# Fitting a nanobody to a CdiI immunity protein

Acidic side chains lie among exposed tryptophans and leucines at this site, so a binder must cover greasy surface while accommodating negative charge. The target is a CdiI immunity protein domain-containing protein from *Roseimicrobium gellanilyticum*.

Target sequence: MPRNMLTFRKDRWQGNGWPSIDIDPAEARYFPRLLAHLIATYGAAPTSVVETLDGYIADLTLLGTEVQVLLDTWTFSFAMPDESVRDRLLAELEQLPAEYFEDAASFSSDCFEAKFRRLAD

Starting nanobody: QVQLVETGGGSVQAGDSLTLSCAASERISSFLRIGWYRQVPGKEREPVAALKISPGKTNYADSVEGRFTISRDNAKNTMYLRMSSLKPEDTAVYYCAARVVWGNSRLLLYWGQGTQVTVSS

This is the structural model for those sequences.
Amino acid sequence: MPRNMLTFRKDRWQGNGWPSIDIDPAEARYFPRLLAHLIATYGAAPTSVVETLDGYIADLTLLGTEVQVLLDTWTFSFAMPDESVRDRLLAELEQLPAEYFEDAASFSSDCFEAKFRRLAD
Amino acid sequence: QVQLVETGGGSVQAGDSLTLSCAASERISSFLRIGWYRQVPGKEREPVAALKISPGKTNYADSVEGRFTISRDNAKNTMYLRMSSLKPEDTAVYYCAARVVWGNSRLLLYWGQGTQVTVSS
Repeated sequence: MPRNMLTFRKDRWQGNGWPSIDIDPAEARYFPRLLAHLIATYGAAPTSVVETLDGYIADLTLLGTEVQVLLDTWTFSFAMPDESVRDRLLAELEQLPAEYFEDAASFSSDCFEAKFRRLAD
Repeated sequence: QVQLVETGGGSVQAGDSLTLSCAASERISSFLRIGWYRQVPGKEREPVAALKISPGKTNYADSVEGRFTISRDNAKNTMYLRMSSLKPEDTAVYYCAARVVWGNSRLLLYWGQGTQVTVSS
């Protein structure tokens, strides 16, 4: 049975030079799940979430660094200026079970979803 | 500010080819992603093709895969959409778009003014 498994790759955003983690596939259902994971695991603090034409942009802080998250139709990526934080997050994401992000019930949170709606307005 | 200017639209017959150009006011090599969208009257604007600058990955909507090619010329600071085997359902206003980030600025999406493509049967 084919399965959607997220893959993570080290990269760098052009324009600002921030170390990034690129994610495939770029499917909208994974955006809130990634944010929920970062909040639960690292105490990430979202400061804004904006819905765009074909996706989302979030700003947050975690582990002492700023993070920007982009999802659109074909791009799912997040970046931060601190390369050692990027490398730690990538290594830890790669250690997660292959199906970690596939179970929607593991990521539901009324508090998390309410926070997104409020920050996105 | 990024200015994007599309040229190359027009009326053609089914089966013809047409190439759209999009000139940018900033270096496209510094963009995160460039792309083409289209809009049919009465429908929402939809993504057609995208090129993520690093690592140079292209993506296409299923309806145009194999017929359309996105490309760029960094020296001319221009991106292109080559459209072949055109069909009446390709009739739309085509927009180029660029996603950029500079310094610690938020991710920004810039649009061109749009250019009409009309394909007659």

All structures and changes in binding here come from computation, not experiment. Numbering is sequential along each chain and follows no antibody scheme. Mutations are always in the binder, and each variant is built on and compared with the template, the best design so far.

## 1. What does K57R+V101A do?

The modelled interaction gets stronger, and this variant becomes the template. In CDR2, R57 keeps lysine's salt bridge to target D24, though it approaches the like-charged target R9. In CDR3, A101 trades packing against target N16 for a backbone hydrogen bond. Either mutation could be responsible.

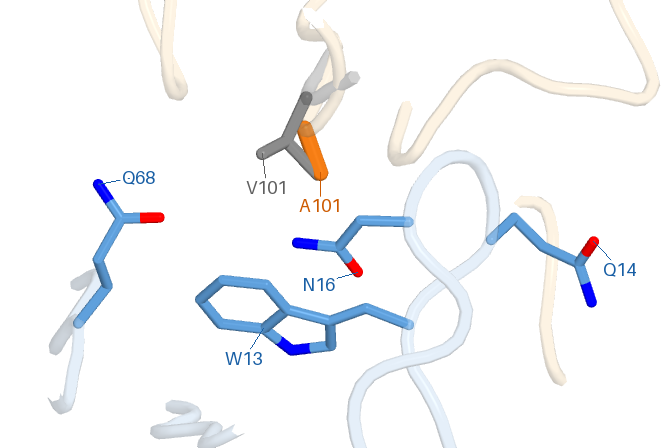
V101A with target W13, Q14, N16 and Q68 (old side chain gray, new orange, target blue). In every panel, a dashed line is a polar contact in that particular model; the description keeps to bonds found in a majority of the models.

## 2. How does R33P+R99N fare?

Predicted binding becomes far weaker. In the template, R33 in CDR1 and R99 in CDR3 both form salt bridges with target D72, and R99 also rests against target L70. The variant has no reliable placement, plausibly because that acid loses both partners.

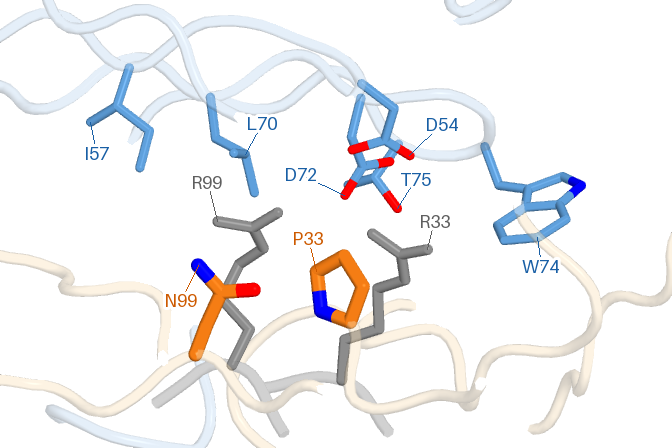
R33P+R99N with target L70, D72 and T75.

## 3. What happens with R33S+I53W+R106P?

The modelled interaction weakens. S33 loses the bridge to target D72, and binder K52 loses its bridge to target D22. W53 in CDR2 meets target Q14 as isoleucine does, and CDR3 position 106 remains marginal, so the lost charge pairs seem the likelier cause.

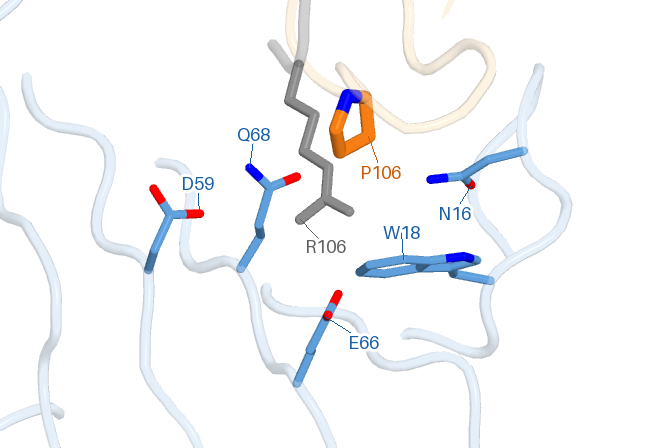
R106P with target D59 and Q68.

## 4. What comes of F31L+L32Y+R57N?

Computed binding is weaker. In CDR1, Y32 keeps target W13 and adds target T75, while position 31 still only grazes target Q14. However, N57 gives up the bridge to target D24, and binder S30 loses its backbone bond to target G15. These losses may outweigh new polar contacts nearby.

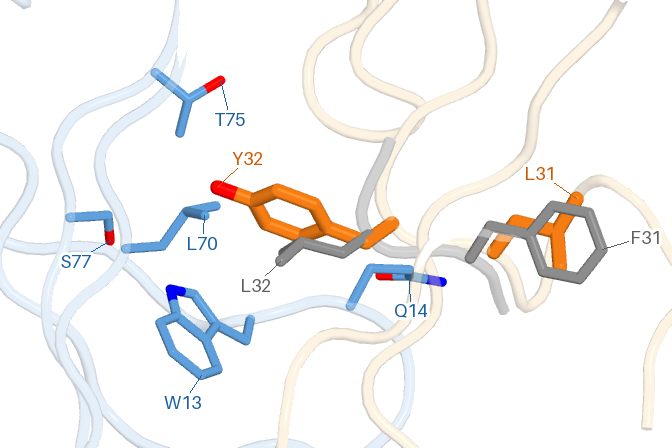
F31L+L32Y with target W13, Q14 and T75.

## 5. How does A50I+L107W compare?

The predicted interaction is much weaker, with no dependable bound structure. The template's A50 in CDR2 sits against target W74, and its L107 in CDR3 against target W13, I57 and Q68. Both mutations add bulk where there may be little room.

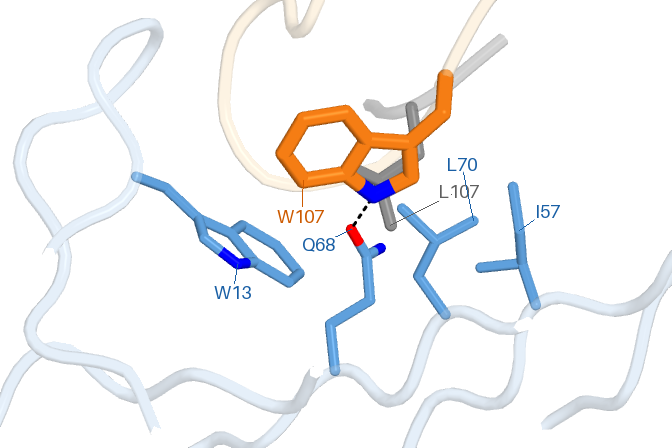
L107W with target W13, I57, Q68 and L70.

## 6. What follows from S54W+R57W?

Modelled binding weakens sharply. The two CDR2 tryptophans lie against target Q14 and R9, but serine's hydrogen bond to target D11 and arginine's bridge to target D24 disappear. Aromatic bulk appears a poor substitute for polar partners beside these acids.

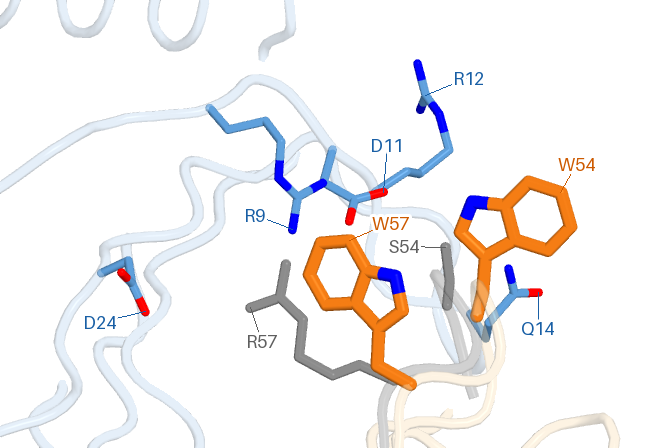
S54W+R57W with target R9, D11, Q14 and D24.

## 7. What does L32D+N59F+R106N change?

It makes the computed interaction far weaker and the binding geometry uncertain. In the template, L32 covers target W13, N59 in CDR2 leans on target W74, and R106 hardly engages. Placing a charge against W13 is a plausible cause, though the other mutations may contribute.

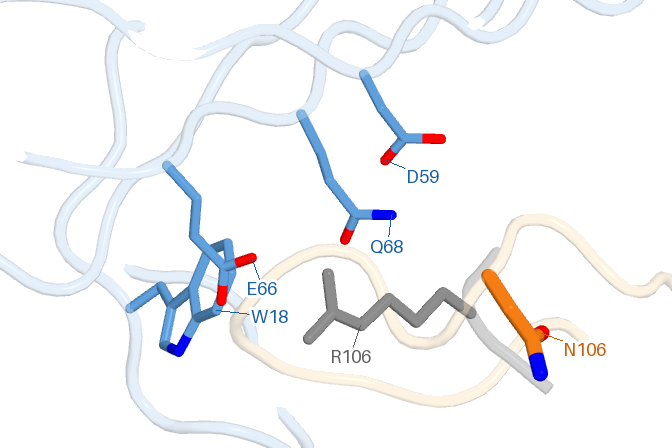
R106N, overlaid on the template's pose, with target D59 and Q68.

## 8. How does S30D+F31L+S54P turn out?

Predicted binding is far weaker, and no trustworthy complex emerges. Proline lacks the hydroxyl that binder S54 offers target D11, and it constrains the loop. Aspartate also brings negative charge toward an acidic surface, at a CDR1 position whose backbone bonds to target G15 in the template. Either could hurt.

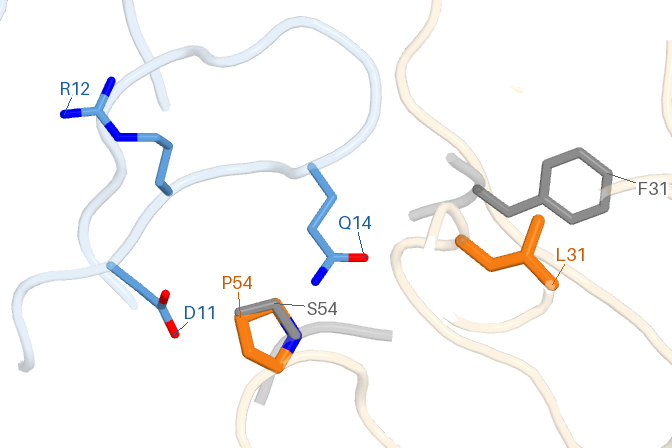
F31L+S54P with target D11, R12 and Q14.

## 9. What about A50V+S54R+R106P?

The modelled interaction gets much weaker, leaving the nanobody's position unresolved. Two small CDR2 residues grow, one facing target W74 and the other target D11 and Q14. Crowding is a reasonable guess, although proline could also distort CDR3.

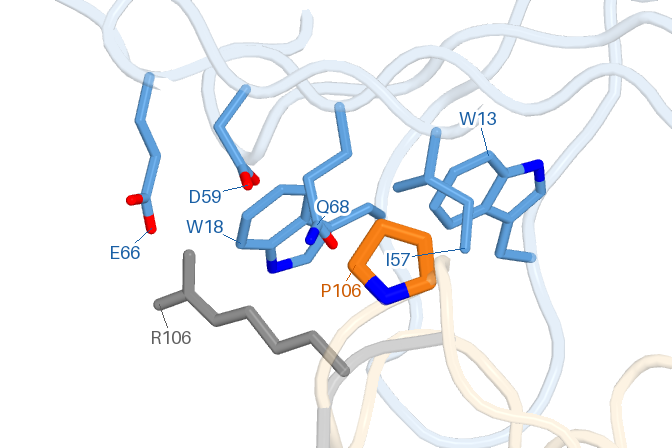
R106P, overlaid on the template's pose, with target W18, D59 and Q68.

## 10. What is the effect of R33K+S105G?

Computed binding strengthens, and both mutations join the template. K33 keeps the bridge to target D72 and adds hydrogen bonds to target T75 and the backbone of target T73. In CDR3, G105 makes a backbone hydrogen bond to target Q68, where serine has no steady contact. Lysine's compact charged tip and glycine's flexibility may each improve the fit.

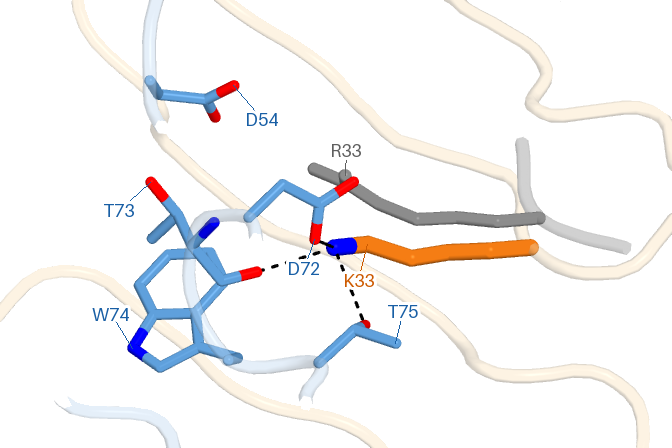
R33K with target D72, T73 and T75.

## 11. Where does I34V+G103P lead?

The predicted interaction is about the same, so the template stays. Position 34 in CDR1 has no lasting target contact either way, and position 103 in CDR3 only brushes target N16. Binder S54 loses its bond to target D11, suggesting that this bond is dispensable.

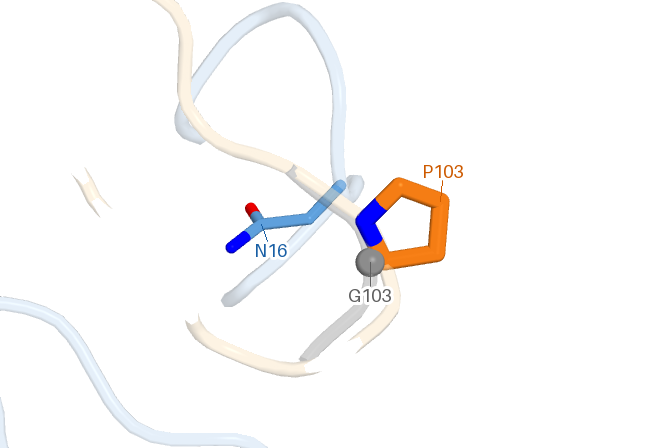
G103P with target N16.

## 12. How does S54L+R57K+R106W perform?

Binding gets weaker in the model. L54 cannot hydrogen-bond to target D11 through its side chain, K57 scarcely reaches target D24, and W106 merely skims target Q68. Binder S30 and K33 also lose bonds to the target backbone, so the cost may be spread across several polar contacts.

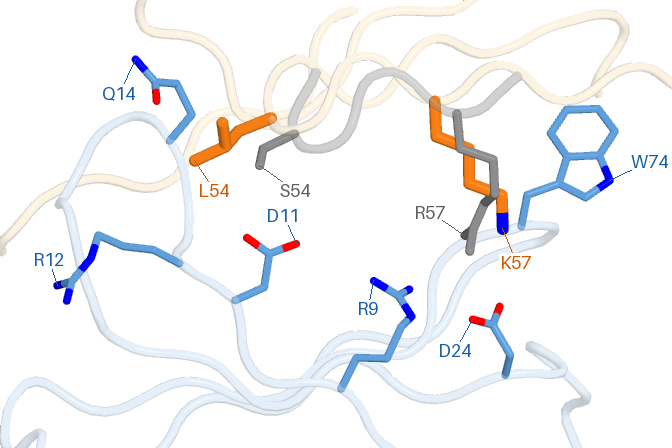
S54L+R57K with target D11, Q14 and D24.

## 13. What results from F31R+S54T+N59P?

A far weaker modelled interaction results, without a credible docking arrangement. The template's F31 grazes target Q14, S54 contacts target D11 and Q14, and N59 rests on target W74. Threonine's branch or proline's rigidity could upset CDR2, but the cause is unresolved.

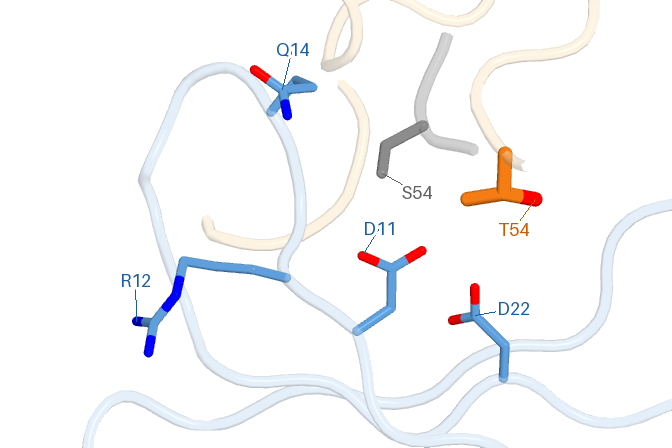
S54T, overlaid on the template's pose, with target D11 and Q14.

## 14. What does S29N+K52L+G103N do?

Predicted binding holds roughly level, and the template is unchanged. L52 in CDR2 gives up the bridge to target D22 and most contact with target T75. N29 in CDR1 gains a backbone bond to target Q14, binder K33 settles against T75, and N103 stays peripheral. Either the gains compensate or that bridge matters little.

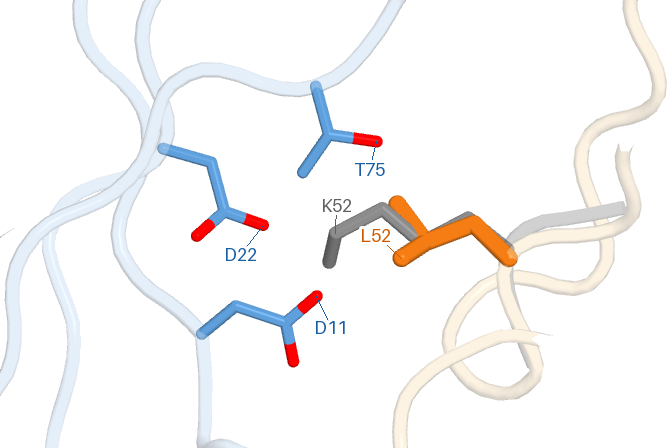
K52L with target D11, D22 and T75.

## 15. How does K52E+G105F fare?

The computed interaction weakens greatly, and the complex cannot be placed with confidence. Since a variant with neutral leucine at 52 is tolerated, repulsion between glutamate and target D22 is a likelier explanation than the missing bridge alone. Phenylalanine may also disrupt the backbone approach that G105 makes to target Q68.

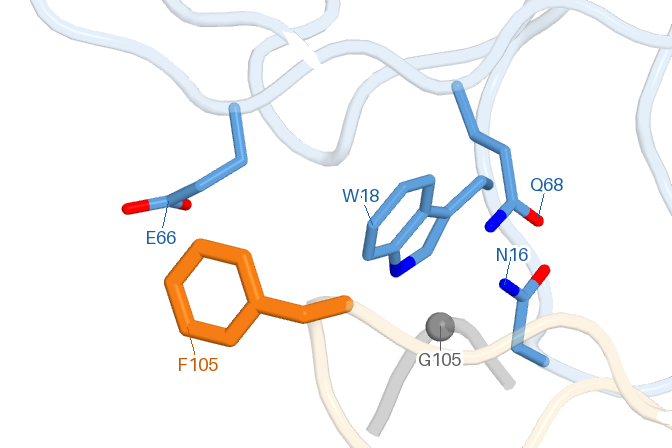
G105F with target N16, W18 and Q68.

## 16. What happens with L32F+I53S+L109R?

The modelled interaction grows stronger, and all three mutations carry forward. F32 extends leucine's contact with target W13 to target L70 and T75. R109 in CDR3 gives a previously unengaged position a salt bridge to target D54, while S53 still meets target Q14. Broader packing and the added charge pair may both help.

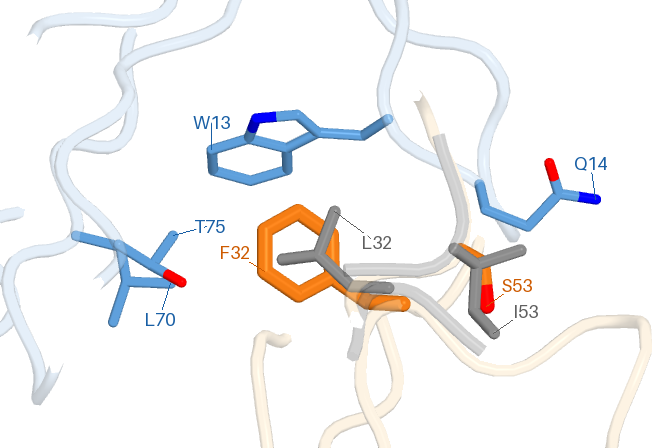
L32F+I53S with target W13, Q14, L70 and T75.

## 17. What comes of S30N+R57K?

Little changes in predicted binding, so the template stands. Position 30 remains in light contact with target Q14 and G15. K57 keeps the bridge to target D24, shedding both a bond to the backbone of target W74 and a close approach to target R9. Those effects may cancel.

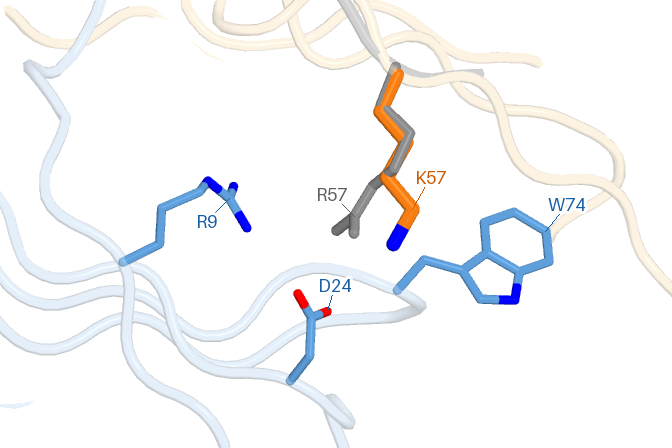
R57K with target R9, D24 and W74.

## What does this target want from a binder?

The best design is variant 16, carrying L32F+R33K+I53S+K57R+V101A+S105G+L109R. Its modelled interaction is far stronger than that of the starting nanobody.

Final sequence: QVQLVETGGGSVQAGDSLTLSCAASERISSFFKIGWYRQVPGKEREPVAALKSSPGRTNYADSVEGRFTISRDNAKNTMYLRMSSLKPEDTAVYYCAARVAWGNGRLLRYWGQGTQVTVSS

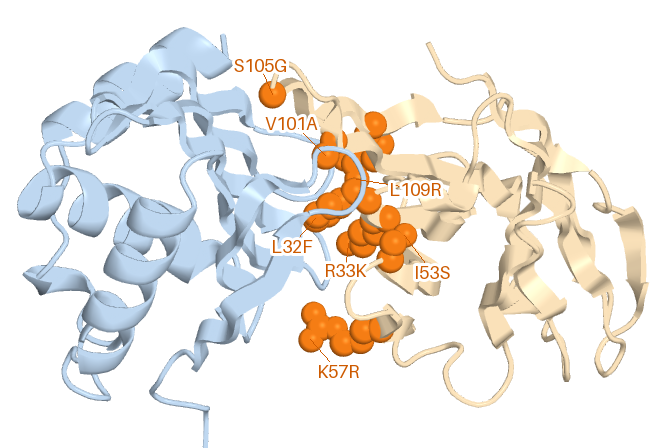
The final complex, with target pale blue, binder pale orange and side chains that differ from the start as orange spheres.

The predictions favor positive side chains opposite the target's acids: binder K33 and R99 at D72, arginine or lysine at binder position 57 facing D24, and binder R109 at D54. They also favor hydrophobic cover, with binder F32 and L107 over target W13 and L70. The unmutated framework residues Y37, R45 and W111 lie against target L53, and binder P47, A50 and N59 against target W74.

Small residues appear to suit binder positions 50 and 54, as well as 101 and 105, where the backbone makes the hydrogen bonds. The predictions disfavor variants that remove the partners of target D72, put acids at binder positions 30, 32 or 52, enlarge 50, 54 or 107, or place proline at 33, 54, 59 or 106. Because every variant combines mutations, these preferences for individual positions remain inferences.